# Designing a minibinder for a Pseudomonas 3-carboxymuconate cyclase

A site built from strands and loops poses a double chemical problem: its exposed backbone needs hydrogen-bond partners, while its mix of oily and charged side chains needs neighbours of suitable shape and polarity. Here an 84-residue minibinder faces such a site on 3-carboxymuconate cyclase from Pseudomonas. All structures and outcomes below are predicted by computation rather than measured.

The target, possibly one domain of the protein: MVLEMTAQVAVFDYHDGVFKQTQLVDMKNKGVQEKNGGGALHTSPDGKFLYVTNRGDANQVVVFRIDQASGKLEEIQRRSLEGKEPREFAFDPTGKYMLFANQKSNQIVTVRRDPQSGKIGETVQKFDADSPSYLRFLTDK

The starting binder: MSDDDDDDYENIKFLPIGNENGKLIPAALLDRPESGKPLTRKEARKAYKKMFKAFGLTYTEKKLEASVENMLESQERRERRRRQ

Modelled complex:
């Protein structure tokens, strides 16, 4: 028997010291019986997009646009990360690329990113790495 | 013997989301074993205490309870729709 994880993203309004959940979105692929598991969740550098990885069997990133007035998420893209167990990811300093650490397929996958649309483009590099699980670019303060 | 309740909320991950206009819009990755059961009040209180802490926010008991009530109301609406 396989234990399933919820793999959900909850969005809240925080006002006058009180949380109110405003949205709950599911990372699961529809009509597919598969394992799911949340990996990482990060906003784009400009705060306009949200990226969430789904581990388990999906091994995908889901991309949301963040409504700047309400904070509501709209899914705009979902794609394979071409590997297994995307546990972590990062943006390069320019914001035009993203690097995904596929822990169980021993690779870092680099994809193009359009800063205006937030959408992920083609894979431009695959780099072999032993069980990658953490990514950090060195930056000035 | 240790209480398993602690294991459940360790799977909840919290990350802030802010928009460029400075408004705080919190979001969390909820990644816990799917039981098919709605959260109890006790579980919701634990989750919201953890959320306040993760965001570095203080709270009064009144504001904690108000947050919990908001979640329980949303959960009940979802449950009512599923029963149809």
């Amino acid at each position: 028997m396989v234990l399933e994880m919820t793999a959900q993203v909850a969005v809240f309004d925080y006002h006058d010291g009180v949380f109110k959940q405003t949205q709950l979105v599911d990372m699961k692929n529809k009509g597919v019986q598969e394992k799911n598991g949340g990996g990482a969740l990060h906003t784009s550098p400009d705060g306009k997009f949200l990226y969430v990885t789904n581990r388990g069997d999906a091994n995908q990133v889901v991309v949301f646009r963040i409504d700047q007035a309400s904070g509501k998420l709209e899914e705009i893209q979902r794609r394979s990360l071409e590997g297994k167990e995307p546990r972590e990811f990062a943006f390069d300093p320019t914001g035009k690329y993203m690097l995904f650490a596929n822990q169980k397929s021993n690779q870092i996958v680099t994809v193009r990113r359009d800063p205006q649309s937030g959408k992920i483009g083609e894979t431009v590099q695959k780099f072999d790495a032993d069980s990658p699980s953490y990514l950090r670019f060195l930056t000035d303060k | 013997m240790s209480d398993d309740d602690d294991d459940d909320y360790e799977n909840i991950k919290f990350l802030p989301i802010g928009n460029e206009n400075g408004k705080l819009i919190p979001a969390a990755l909820l990644d816990r074993p799917e039981s098919g059961k709605p959260l109890t009040r006790k579980e919701a209180r634990k989750a919201y205490k953890k959320m306040f802490k993760a965001f570095g926010l203080t709270y009064t008991e009144k504001k904690l309870e108000a947050s919990v009530e908001n979640m329980l109301e949303s959960q009940e609406r979802r449950e009512r729709r599923r029963r149809q």

Each candidate is compared with the working design, the best binder so far. Residues belong to the binder unless identified as the target's.

## Candidate 1

Do tyrosine in place of Leu15, tyrosine in place of Phe52 and tryptophan in place of Ser67 sacrifice binding strength?

Yes, predicted strength falls sharply. Originally, Phe52 and Ser67 rest against target Phe19, while Leu15 has no steady partner. The mutant cannot be placed reliably on the target, so crowding near target Phe19 is only a possible cause.

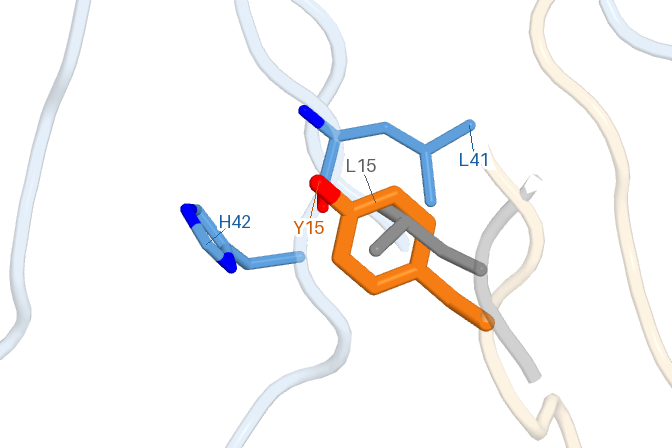
Tyrosine (orange) in place of Leu15 (gray), with target Leu41 and His42 in blue. The close-ups each come from a single predicted structure, whose polar contacts are dashed; a bond that most other predictions lack is treated as absent in the text.

## Candidate 2

Do histidine in place of Lys13 and phenylalanine in place of Ala28 disrupt association with the target?

Yes, modelled association weakens. His13 gains contact with target Leu41, and Phe28 reaches target Phe12 while keeping its backbone bond. However, Asp31, Pro33 and Glu34 lose contacts, suggesting that added bulk unsettles the far end of the binder's second strand.

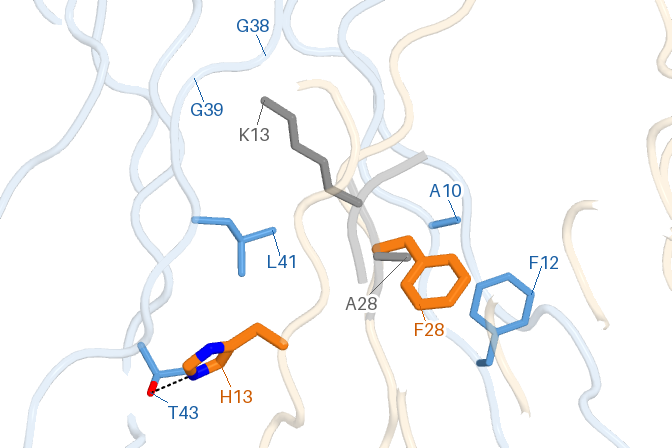
Phenylalanine in place of Ala28 and histidine in place of Lys13, with target Ala10, Phe12 and Leu41.

## Candidate 3

Is affinity likely to rise or fall with glutamate in place of Leu29, methionine in place of Leu30 and alanine in place of Glu34?

It is likely to fall steeply, and no dependable binding arrangement emerges. Previously, Leu29 meets target Gly38 and Val52, Leu30 pairs with the target's backbone, and Glu34 forms a salt bridge with target Lys28. Burying a charge at position 29 could be costly, though that mutation is not isolated.

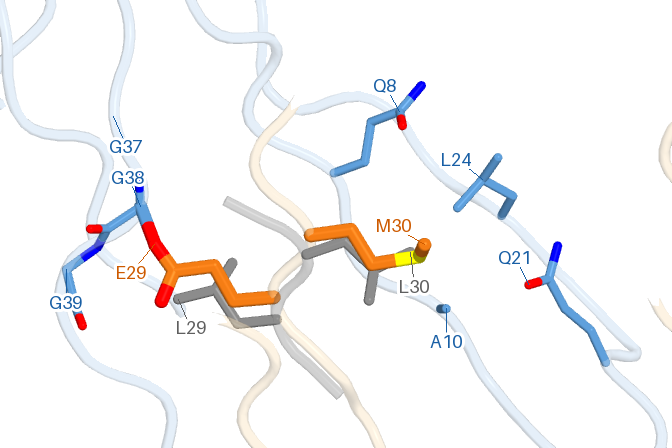
Glutamate in place of Leu29 and methionine in place of Leu30, with target Gln8, Ala10 and Gly38.

## Candidate 4

Do methionine in place of Tyr48 and glutamate in place of Asn70 cost binding strength?

Yes, computed strength drops. Met48 still touches target Phe12 and Phe19, but Glu70 lacks asparagine's hydrogen bond to the backbone of target Phe19. A carboxylate cannot donate hydrogen bonds as an amide does, which may contribute.

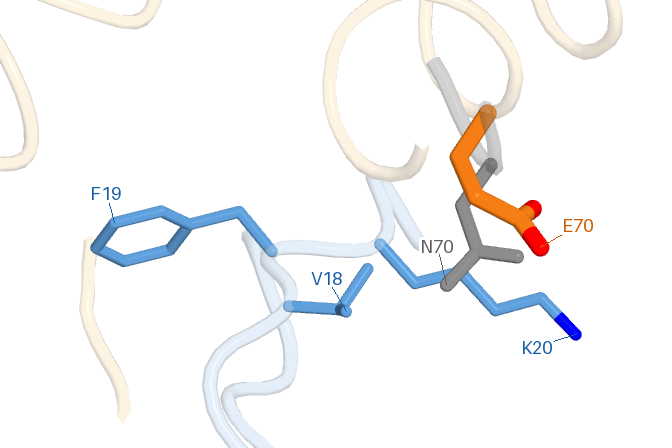
Glutamate in place of Asn70, with target Val18, Phe19 and Lys20.

## Candidate 5

Do leucine in place of Ile17 and phenylalanine in place of Ile25 disrupt association?

No, predicted association improves, and both mutations enter the working design. The isoleucines only graze the target. Leu17 now nestles against target Val11, Leu50, Ile66 and Leu73, while Phe25 lies on target Ala69, Ser70 and Gly71. Leucine's different branching and phenylalanine's broad ring probably bury more surface between them.

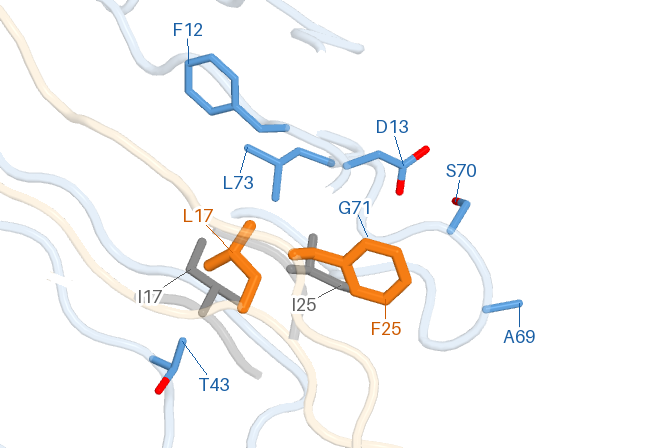
Leucine in place of Ile17 and phenylalanine in place of Ile25, with target Ala69, Ser70, Gly71 and Leu73.

## Candidate 6

Is a variant with methionine in place of Phe25 and glutamate in place of Ala27 likely to gain or lose affinity?

It is likely to lose a great deal. Neither new residue holds a steady contact, the binder shifts, and Pro26 loses its backbone bond to target Phe12. The missing ring may matter, as may a charge where alanine brushed the nonpolar target residues Val9, Ala10 and Val11.

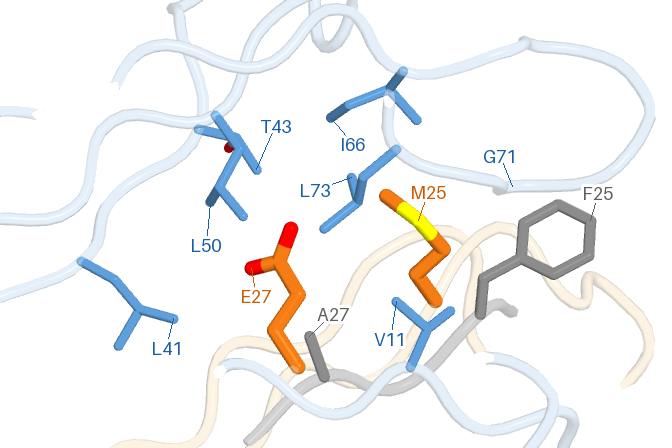
Methionine in place of Phe25 and glutamate in place of Ala27, with target Val11, Ile66 and Gly71.

## Candidate 7

Do tryptophan in place of Ala28 and glutamine in place of Asp31 sacrifice binding strength?

Yes, the predicted loss is large. Trp28 adds packing against target Phe12 and Gln31 adds a hydrogen bond to target Arg55, while Leu29 leaves target Ala40. These contacts do not explain so large a decline.

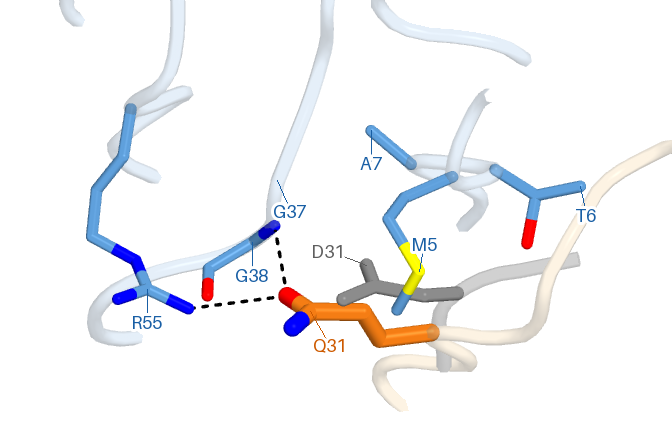
Glutamine in place of Asp31, with target Met5, Gly37, Gly38 and Arg55.

## Candidate 8

Do arginine in place of Lys23, leucine in place of Ala47 and phenylalanine in place of Tyr48 disrupt association?

No, modelled association strengthens, and the working design takes all three. Arg23 forms a salt bridge with target Asp13, which lysine only skimmed, and neighbouring Leu24 gains a backbone bond to target Tyr14. Phe48 retains tyrosine's aromatic partners, and Leu47 has no steady target contact. A better-secured loop is plausible, but no single mutation can be credited.

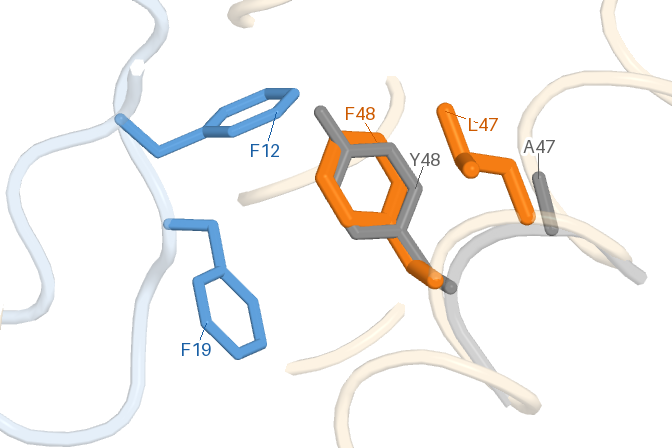
Phenylalanine in place of Tyr48 and leucine in place of Ala47, with target Phe12 and Phe19.

## Candidate 9

Is affinity likely to rise or fall with glutamine in place of Glu20, tyrosine in place of Leu24 and aspartate in place of Phe52?

It is likely to fall sharply. Position 20 stays peripheral, and Tyr24 keeps the backbone bond to target Tyr14 but loses leucine's packing there. Asp52 puts a charge against target Phe19, probably a poor substitute for an oily ring.

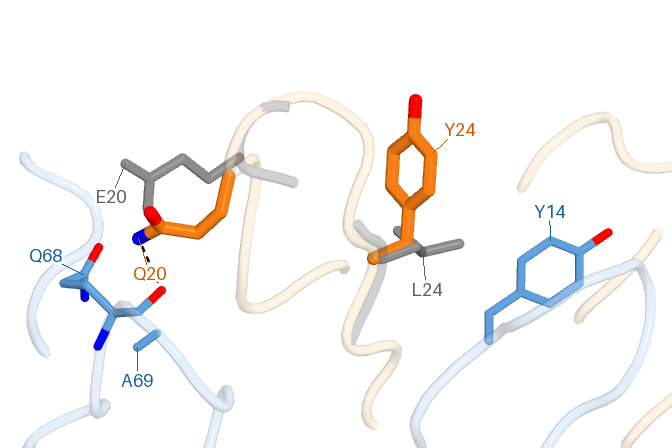
Tyrosine in place of Leu24 and glutamine in place of Glu20, with target Tyr14, Gln68 and Ala69.

## Candidate 10

Do leucine in place of Ile12 and methionine in place of Leu30 cost binding strength?

No, computed strength improves, and both join the working design. Their own contacts do not explain why: position 12 still has no steady partner, and position 30 keeps its backbone bond to target Gln8. The benefit may be indirect, since Lys13, Leu15 and Leu29 gain packing against target Leu41, Thr43 and Ala40, respectively, although other contacts disappear.

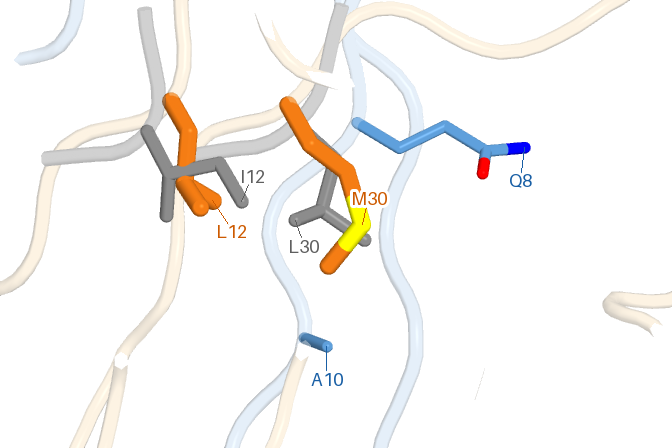
Methionine in place of Leu30 and leucine in place of Ile12, with target Gln8 and Ala10.

## Candidate 11

Do histidine in place of Leu29 and asparagine in place of Ser74 disrupt association?

Yes, association is predicted to weaken. Leu29 sits among target Val9, Gly38, Ala40, Leu41 and Val52, whereas histidine misses target Ala40 and Val52. Its polar ring seems less suited to this oily pocket, and the candidate declines despite Asn74's new hydrogen bond to the backbone of target Gln21.

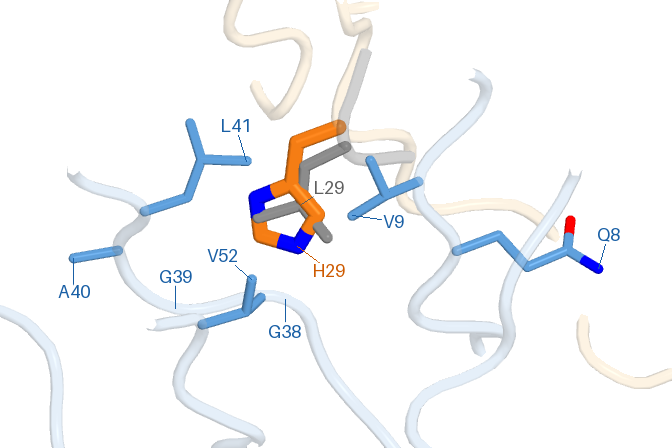
Histidine in place of Leu29, with target Val9, Ala40, Leu41 and Val52.

## Candidate 12

Is a variant with histidine in place of Phe25 and glutamate in place of Leu29 likely to gain or lose affinity?

It is likely to lose affinity. His25 trades some packing for hydrogen bonds to target Asp13, Ala69 and Ser70. Glu29 bonds to the backbone of target Gly39 but abandons target Val9, Ala40 and Val52. The new polar bonds apparently cannot repay the lost hydrophobic burial.

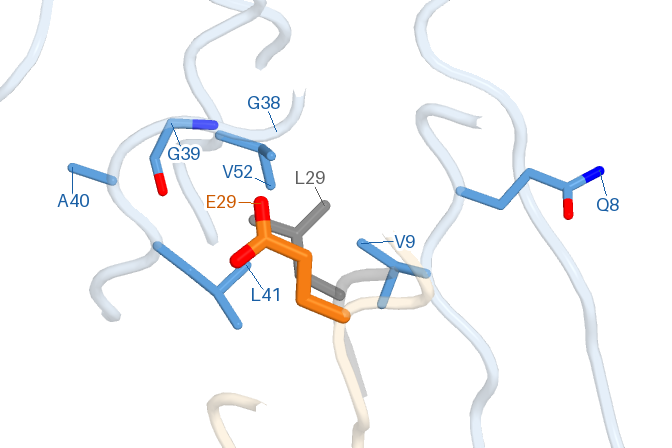
Glutamate in place of Leu29, with target Val9, Gly39, Ala40 and Val52.

## Candidate 13

Do asparagine in place of Lys13, lysine in place of Arg23 and phenylalanine in place of Pro26 sacrifice binding strength?

Yes, predicted strength drops steeply. The shorter Asn13 loses lysine's hydrogen bond to the backbone of target Gly39. Phe26 keeps its backbone bond to target Phe12 but stops packing against it, and Leu17 and Leu29 lose contacts. Lys23 preserves the salt bridge, so the cause more likely involves the other mutations.

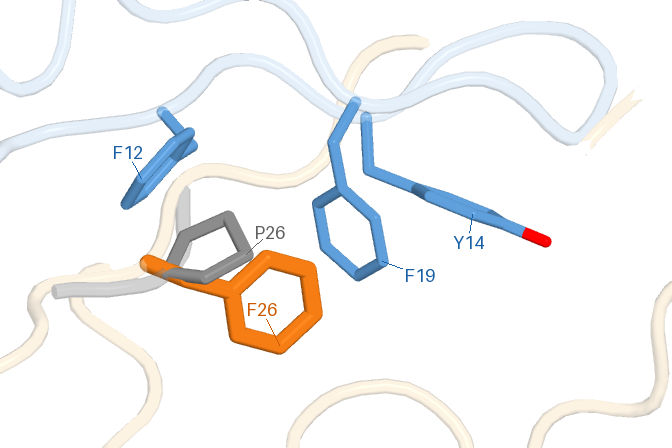
Phenylalanine in place of Pro26, with target Phe12, Tyr14 and Phe19.

## Candidate 14

Do aspartate in place of Leu15 and histidine in place of Ser67 disrupt association?

Yes, modelled association is severely disrupted. Leu15 covers target Leu41, His42 and Thr43, while Asp15 merely grazes the last, and Lys13 and Leu17 also lose contacts. His67 retains serine's interactions, so the short, charged aspartate is the likelier cause.

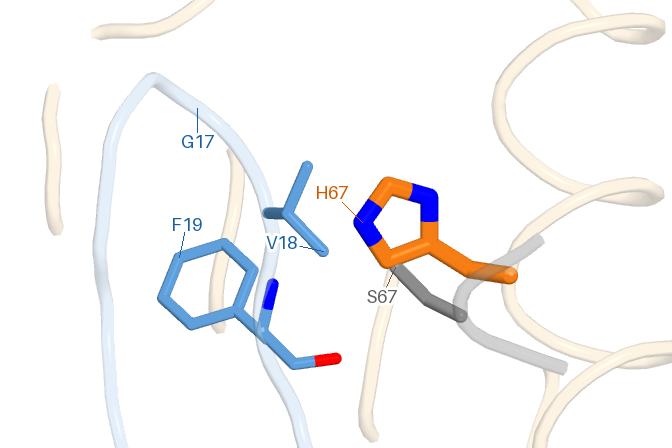
Histidine in place of Ser67, with target Gly17, Val18 and Phe19.

## Candidate 15

Is affinity likely to rise or fall with leucine in place of Ala28 and isoleucine in place of Pro33?

It is likely to fall. Leu28 adds nothing to alanine's backbone bond with target Ala10, and Ile33 loses proline's close fit against target Met5. Removing proline's rigid ring may also loosen this end of the strand.

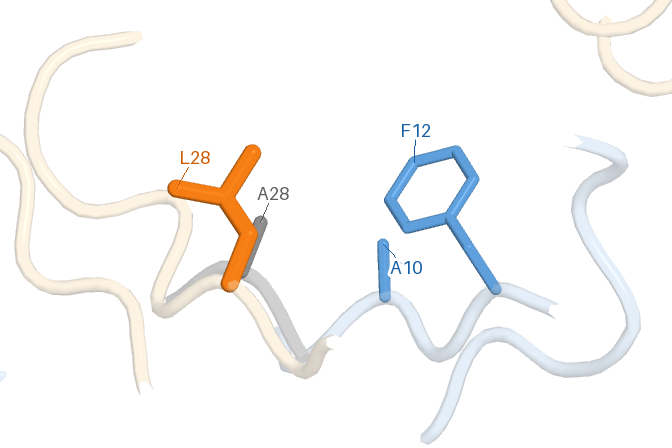
Leucine in place of Ala28, with target Ala10 and Phe12.

## Candidate 16

Do isoleucine in place of Leu29 and tryptophan in place of Phe52 cost binding strength?

Yes, the computed cost is large. Ile29 remains oily but branches nearer the backbone and misses target Val9 and Ala40. Trp52 stays against target Phe19 and adds packing and a hydrogen bond with target Tyr14. Poorer pocket filling, the larger ring or both may be responsible.

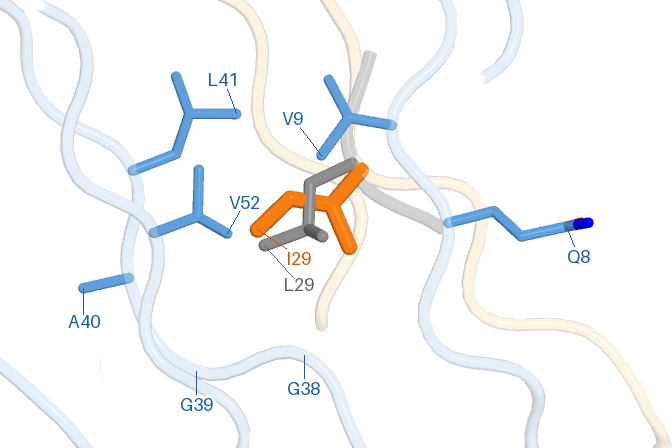
Isoleucine in place of Leu29, with target Val9, Ala40, Leu41 and Val52.

## Candidate 17

Do leucine in place of Arg32, alanine in place of Glu34 and leucine in place of Phe48 disrupt association?

No, predicted association is about the same, and the working design stays unchanged. Ala34 gives up contacts including target Lys28 and Asn36, and Leu48 leaves target Phe12. Positions 32 and 34 keep their backbone bonds to target Thr6 and Glu4, suggesting that backbone pairing matters more there than side-chain identity.

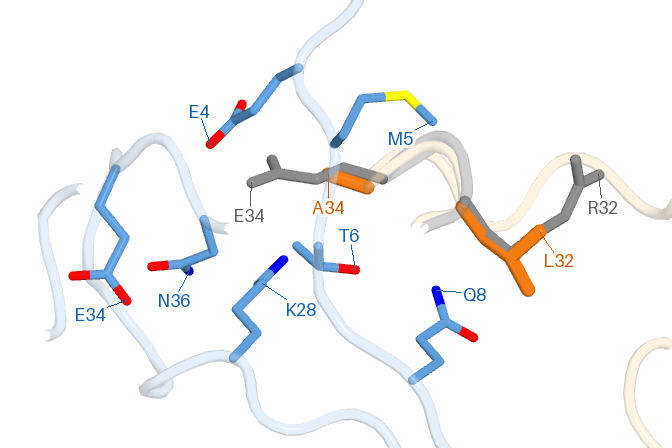
Alanine in place of Glu34 and leucine in place of Arg32, with target Glu4, Thr6, Lys28 and Asn36.

## Candidate 18

Is a variant with phenylalanine in place of both Pro26 and Arg78 likely to gain or lose affinity?

Likely neither: predicted affinity roughly holds, and the mutations are not kept. Phe78 lies along target Gln21 through Leu24, a stretch arginine hardly reached. Phe26 again loses packing against target Phe12, and Leu17 loses contacts, so gains and losses may cancel.

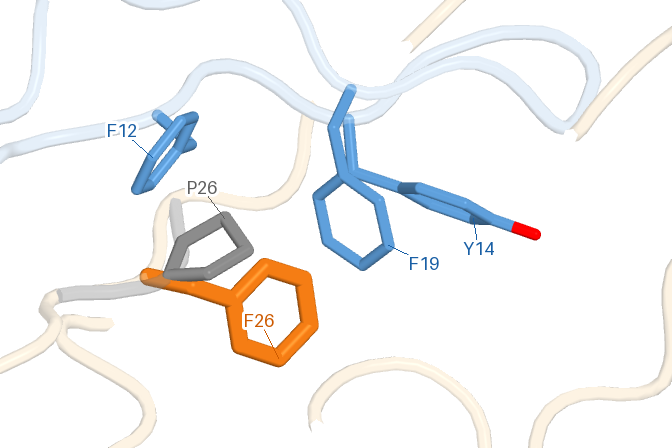
Phenylalanine in place of Pro26, with target Phe12, Tyr14 and Phe19.

## What the predictions favor

Candidate 10 is the best overall and is predicted to bind far better than the start. It carries Leu12, Leu17, Arg23, Phe25, Met30, Leu47 and Phe48.

Its sequence: MSDDDDDDYENLKFLPLGNENGRLFPAALMDRPESGKPLTRKEARKLFKKMFKAFGLTYTEKKLEASVENMLESQERRERRRRQ

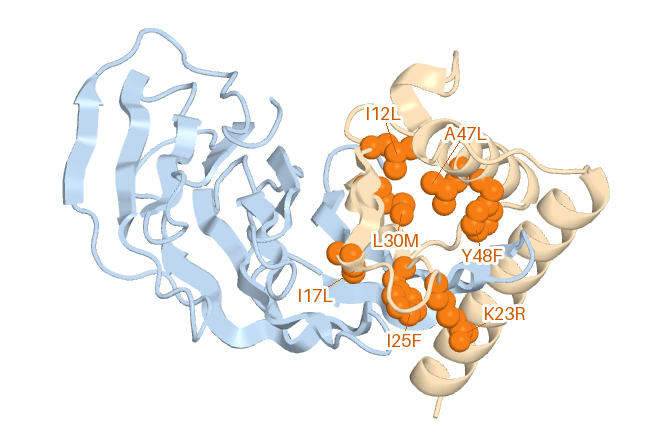
The final complex, with the target pale blue, the binder pale orange and side chains that differ from the start as orange spheres.

The predictions favor a binder that pairs its backbone, at alternate positions from 24 to 34, with the target stretch from Tyr14 back to Glu4. Because every candidate combines mutations, the side-chain preferences around that pairing are inferences.

Well-fitted hydrophobic residues appear to carry the interface: leucine at 29 against target Val9, Ala40 and Val52; leucine at 15 across target Leu41 through Thr43; leucine at 17 against target Val11, Leu50, Ile66 and Leu73; and phenylalanine at 25 over target Ala69 through Gly71. Pro26, Phe48, Met51 and Phe52 surround target Phe19. The favored polar groups are a positive charge at 23 near target Asp13 and side chains that hydrogen-bond to the target's backbone, such as Lys13, Ser67 and Asn70.

Positions 32, 34 and 48 appear more forgiving. The predictions disfavor candidates with negative charge at 15, 27, 29 or 52, extra bulk at 28, or any tested replacement of Phe25, Leu29 or Phe52, even when new contacts appear.